Q: The target is a YbjN domain-containing protein from Fournierella, possibly a single domain of it.

Target sequence: MGLVFTASEVLDLCELVLENDLLLDSRRNDERGDVRAELRLDFARFTIVCSVMEDEQVLHIWAFLPFDVENEQDALKMAIACHALNGLMILGKYTYNLEKDVALELDHFYGDGIDMDAVRRLLEGIFRPSLEEDGQRLIDLYNGTLPFDRFLTLIQE

Starting minibinder sequence: MSEDEEEYRERAIEVLMRLMEIVDERPPGIDSSIVSRLLAAIDAVLSGRGGEEELDEALDLLDELTA

A: All the structures and changes in binding discussed here are computed predictions, not measurements.

Q: The first step makes these substitutions in the binder: I to L at position 13, L to Y at position 16, L to I at position 19 and L to N at position 39. What happens?

A: The modelled interface deteriorates. The first three sites lie in the binder's first helix, and position 39 in its second. Neither the starting design nor this variant docks reliably, so no contacts explain the difference. The starting design remains the running best.

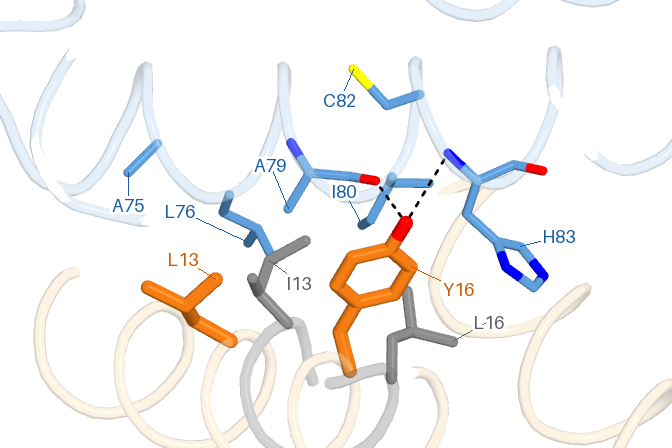
L to Y at position 16 and I to L at position 13 near target L76, I80 and H83, with the old binder laid onto the new pose, old side chains gray, new ones orange and target residues blue. Dashes in these pictures mark polar contacts in a single prediction; the discussion ignores those that don't recur across predictions.

Q: What about V to A at position 23, D to P at position 24, L to S at position 39 and A to T at position 40?

A: This set also makes the modelled interface deteriorate, and it is dropped. The binder still has no dependable placement. Proline may disturb the first helix, and serine removes hydrophobic bulk from the second, but the effects cannot be separated.

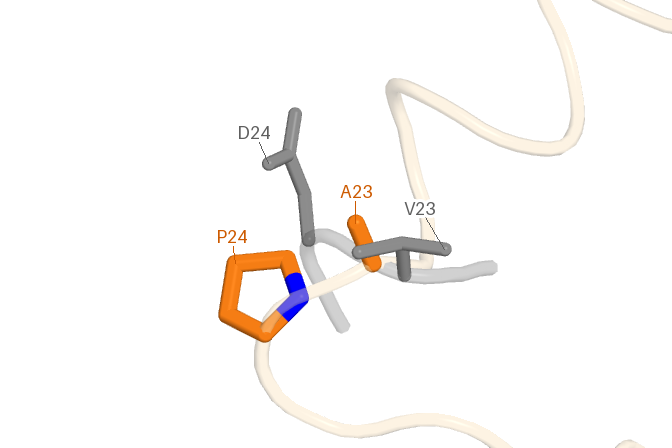
V to A at position 23 and D to P at position 24, with the old binder laid onto the new pose and no target residue near enough to draw.

Q: And V to A at position 23 by itself?

A: The modelled interface deteriorates with that substitution alone. Alanine offers less nonpolar surface than valine, which may matter, though the docking is too uncertain to say. Valine stays.

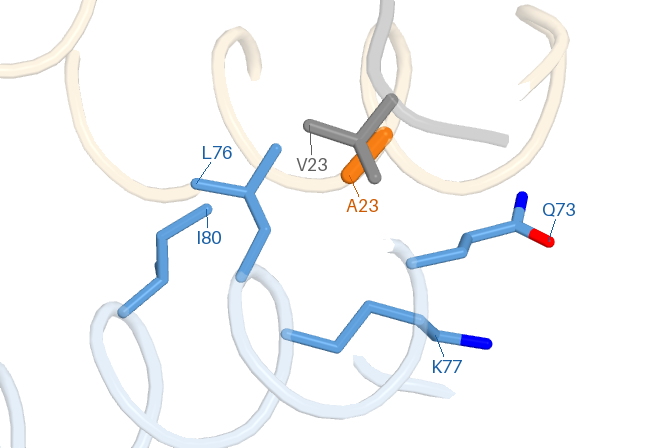
V to A at position 23, with target Q73, L76, K77 and I80.

Q: How does L to Q at position 19 fare?

A: Relative to the starting design, the modelled interface deteriorates. A polar amide replaces a hydrophobic side chain in the first helix, but neither version settles on the target, so contacts offer no explanation. Leucine is retained.

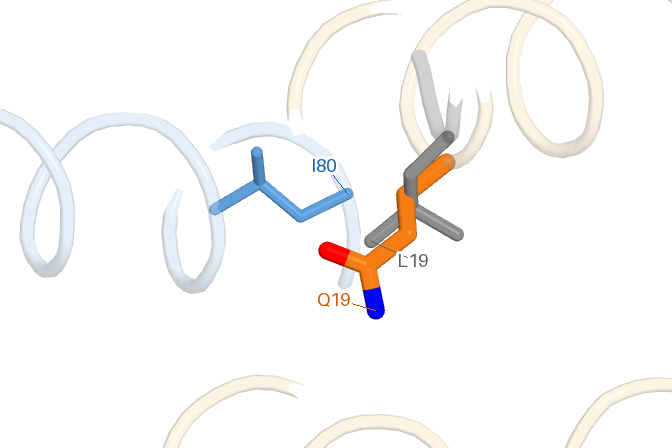
L to Q at position 19, with target I80.

Q: What comes of R to K at position 9, M to R at position 17, M to F at position 20 and S to D at position 36?

A: The modelled interface improves, and the binder now has a credible pose. Its F20 lies against target K77, I80, L141 and F148, a largely hydrophobic patch suited to an aromatic ring. Its R17 packs against target D149 and L152 and forms a salt bridge with D149. Binder K9 only grazes target G87, and D36, in the second helix, makes no lasting contact.

F20 and R17 look like the main contributors, but that is an inference, since the substitutions arrive together. All four enter the running best.

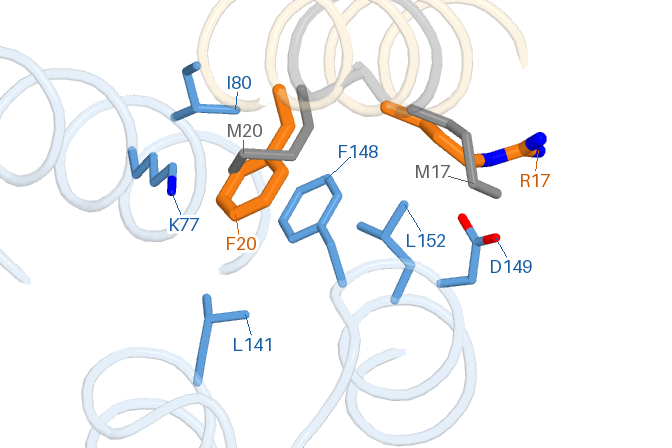
M to F at position 20 and M to R at position 17, with target K77, I80, L141, F148, D149 and L152.

Q: What does F to P at position 20 do to that design?

A: The modelled interface deteriorates sharply, and the pose becomes unreliable. Proline removes the ring that covered target I80, L141 and F148, and it lacks the backbone NH that helical hydrogen bonding needs. Either could account for the result. F20 stays.

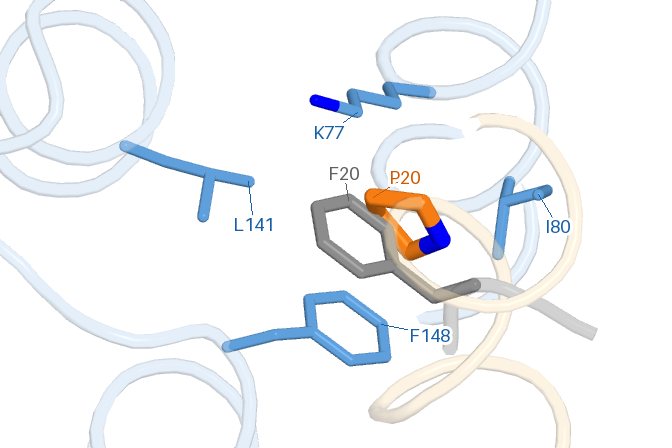
F to P at position 20, with the variant laid onto the earlier pose beside target K77, I80, L141 and F148.

Q: In the second helix, what follows from L to N at position 46?

A: The modelled interface is essentially unchanged. Leucine rested against target G87, whereas asparagine hardly reaches it. Elsewhere, binder L16 gains packing with target F148, while binder I13 loses it with target L152. These shifts may offset each other, or the G87 contact may matter little. The running best keeps leucine.

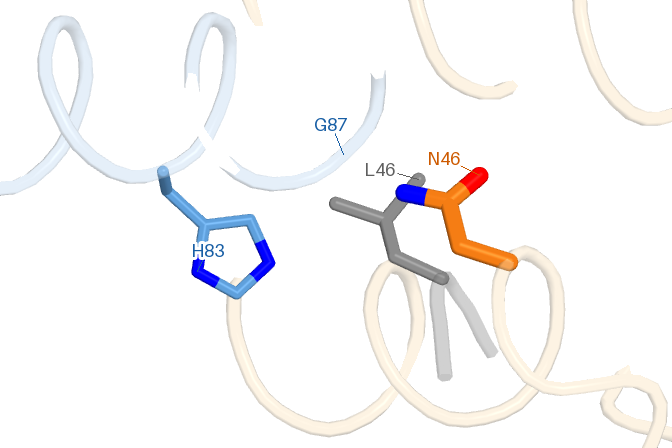
L to N at position 46, with target H83 and G87.

Q: Next come V to T at position 23 and V to T at position 35. What is the result?

A: There is a large deterioration in the modelled interface. Binder V23 packed against target L76 and I80, with a backbone hydrogen bond to Q73, and binder V35 met L76 from the second helix. With the threonines, no reliable pose remains. Threonine has nearly valine's shape but trades a methyl for a hydroxyl, which is probably costly to bury against these hydrophobic residues. Neither substitution can be singled out, and both are discarded.

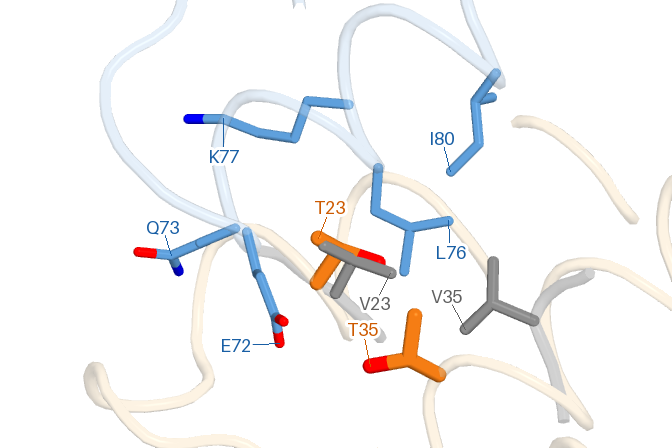
V to T at positions 23 and 35, with target E72, Q73, L76, K77 and I80.

Q: What about V to M at position 23?

A: Again the modelled interface deteriorates greatly, and the docking turns uncertain. Methionine is hydrophobic, but longer and more flexible than valine. As alanine also fared worse in the starting design, the space beside target L76 and I80 seems to suit valine's compact, branched shape. V23 is kept.

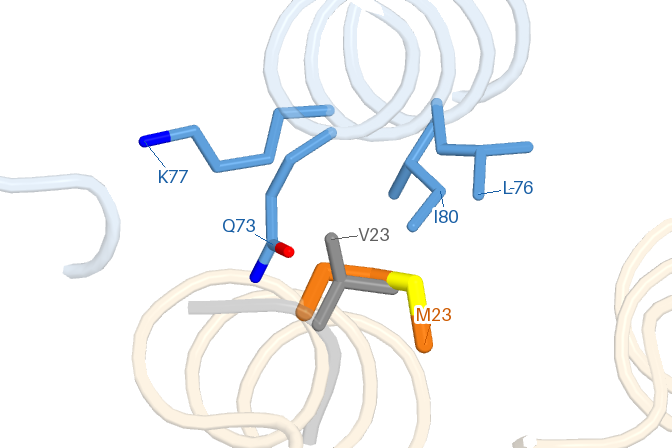
V to M at position 23, with target Q73, L76, K77 and I80.

Q: How does the design respond to F to K at position 20 with L to K at position 46?

A: Its modelled interface deteriorates severely. The packing of binder F20 in its hydrophobic patch and of binder L46 against target G87 gives way to an undefined pose. Lysine at position 20 would put a positive charge among nonpolar residues and next to target K77. That is the likelier cause, though this step does not isolate it. Neither lysine is carried forward.

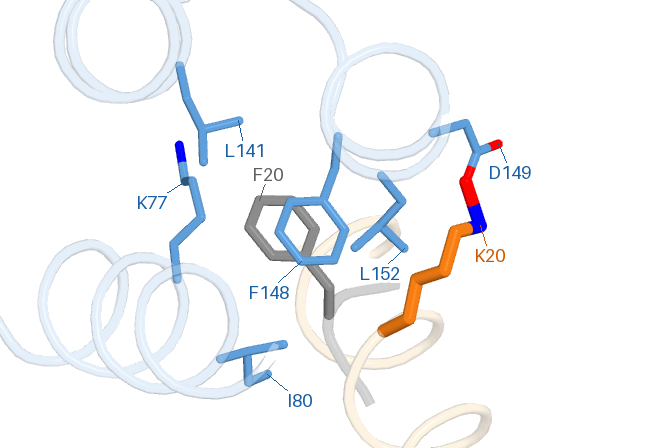
F to K at position 20, with target K77, I80, L141 and F148.

Q: Take I to V at position 13, F to M at position 20, D to E at position 24 and L to N at position 39. What happens?

A: The modelled interface deteriorates, leaving no trustworthy pose. Each replaced residue touched the target: binder I13 met A84 and L152, F20 occupied its patch, D24 formed a salt bridge with K77, and L39 lay against A79, I80 and H83. Shrinking one hydrophobic side chain, removing a ring and making another polar could all thin the packing. The running best is unchanged.

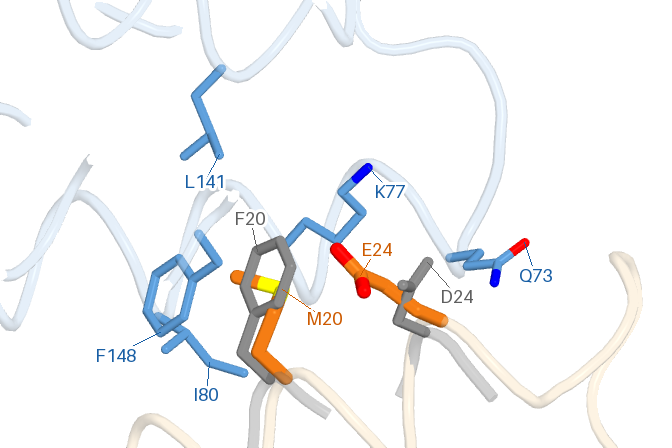
F to M at position 20 and D to E at position 24, with target Q73, K77, I80, L141 and F148.

Q: And R to Y at position 17?

A: That single substitution makes the modelled interface deteriorate markedly, and the binder no longer docks convincingly. Arginine supplied both a long chain to lie against target L152 and a positive charge to pair with target D149. Tyrosine is neutral and more rigid, so charge, shape or both may be responsible. R17 stays.

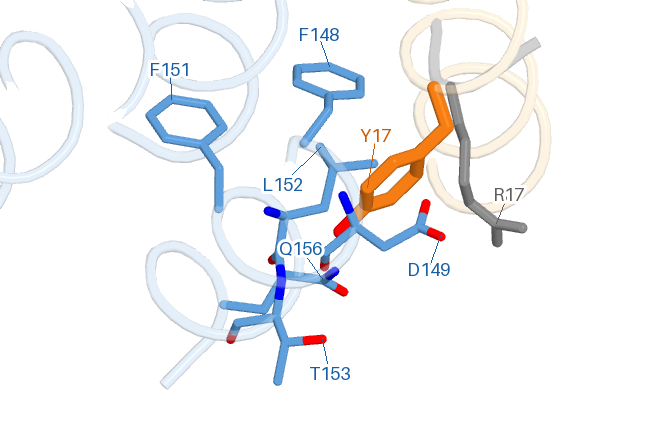
R to Y at position 17, with the variant laid onto the earlier pose near target F148, D149 and L152.

Q: What is the effect of S to W at position 32?

A: The modelled interface improves greatly. Serine, in the binder's second helix, only brushed target E72. Tryptophan packs against target E72, A75 and L76 and makes a hydrogen bond to E72. Its broad ring and polar NH probably suit a surface where hydrophobic and acidic residues meet. Further along, binder D43 gains a hydrogen bond to target H83, while binder L39 loses its packing with target A79. W32 joins the running best.

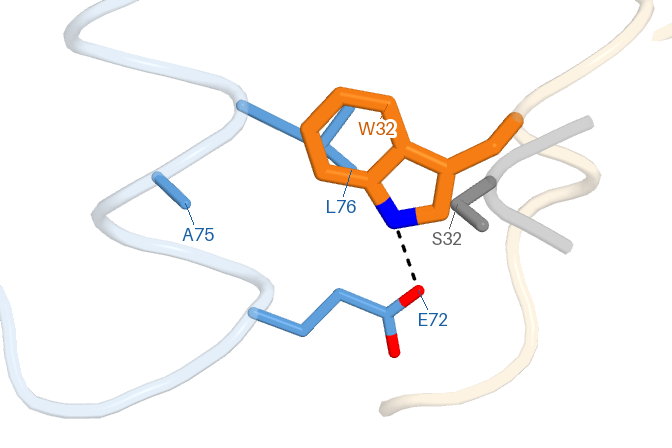
S to W at position 32, with target E72, A75 and L76.

Q: What about L to E at position 16, F to L at position 20, D to F at position 24 and E to K at position 25?

A: A steep deterioration in the modelled interface follows, and the pose is uncertain even with W32 present. Binder L16 lay against target I80 and A84, where a charged glutamate should fit poorly. Leucine at position 20 offers less surface than the ring, and phenylalanine at position 24 cannot form the salt bridge to target K77. Binder E25 had no persistent contact. The cost cannot be apportioned, and the whole set is dropped.

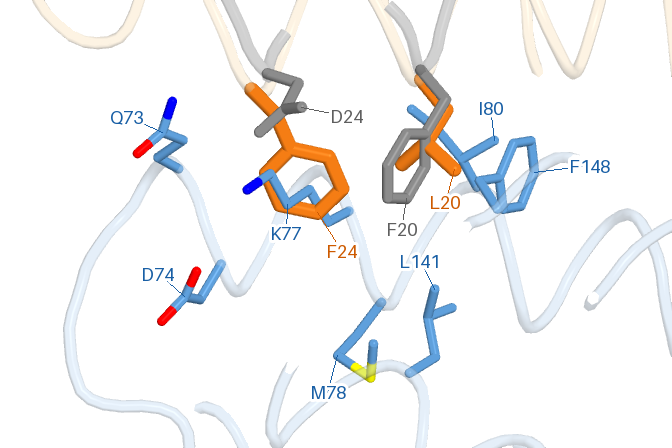
F to L at position 20 and D to F at position 24, with the variant laid onto the earlier pose near target Q73, K77, I80, L141 and F148.

Q: How do R to G at position 26 and L to Q at position 46 fare?

A: Together they make the modelled interface improve, though the contacts do not show why. Position 26, in the loop between the binder's helices, skims target Q73 before and after. Glutamine at position 46 rests against target G87 as leucine did, and binder D43 loses its packing with target H83 while keeping the hydrogen bond. Glycine might ease the turn, or glutamine might suit the edge of the interface. Both pass into the running best.

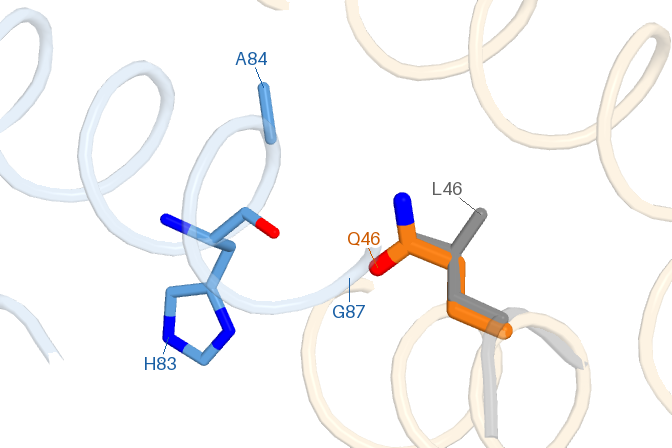
L to Q at position 46, with target H83, A84 and G87.

Q: What happens with D to E at position 24 and Q to Y at position 46?

A: The modelled interface deteriorates, although both positions keep their contacts. Like aspartate, glutamate packs against target K77, forms a salt bridge with it and makes a backbone hydrogen bond to target Q73. Tyrosine still touches target G87. The contacts therefore leave the outcome unexplained, and D24 and Q46 stay.

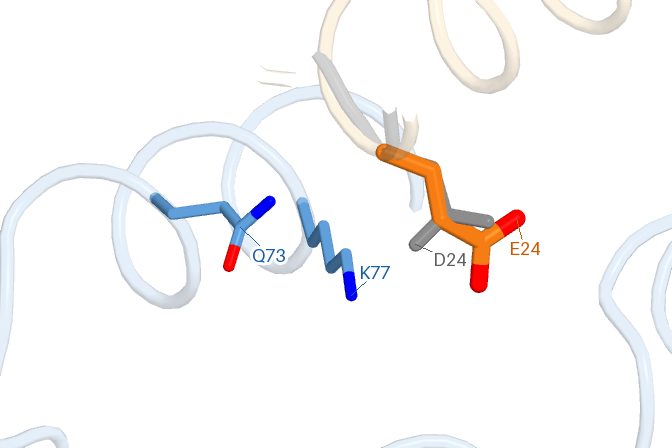
D to E at position 24, with target Q73 and K77.

Q: Which design is best overall?

A: It is the one carrying K9, R17, F20, G26, W32, D36 and Q46. Its modelled interface is greatly improved over the start and is predicted with confidence.

Final sequence: MSEDEEEYKERAIEVLRRLFEIVDEGPPGIDWSIVDRLLAAIDAVQSGRGGEEELDEALDLLDELTA

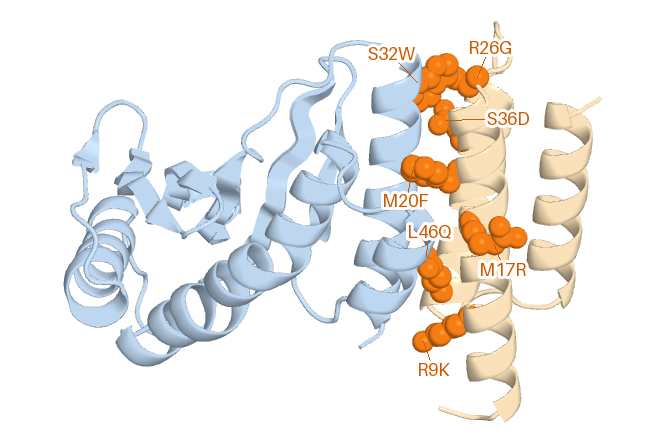
The whole final complex, with the target pale blue, the binder pale orange and side chains that differ from the start as orange spheres.

Q: So what does this target want from a binder?

A: The predictions favor two helices covering the hydrophobic surface around target L76 and I80. In the binder's first helix, they favor phenylalanine at position 20 against target K77, I80, L141 and F148, and valine at position 23 against L76 and I80. Binder I13, L16 and L19 extend the nonpolar face.

At the margins, they favor arginine at position 17 and an acidic residue, here aspartate, at position 24, pairing with target K77. In the final model, binder R17 packs against target F148, D149 and L152 without its earlier salt bridge, so its reach may matter as well as its charge.

In the second helix, tryptophan at position 32 gives the clearest single gain. It ends up packed against target E72 and L76, though its hydrogen bond does not persist. Binder I30 in the loop and V35 also cover L76, while binder L39 and D43 engage target H83. Position 46 accepts a neutral polar side chain.

The predictions argue against proline at position 20, a smaller or longer residue at position 23 and tyrosine at position 17. They also discourage polar or charged side chains on the hydrophobic face, although most of that evidence comes from combined substitutions.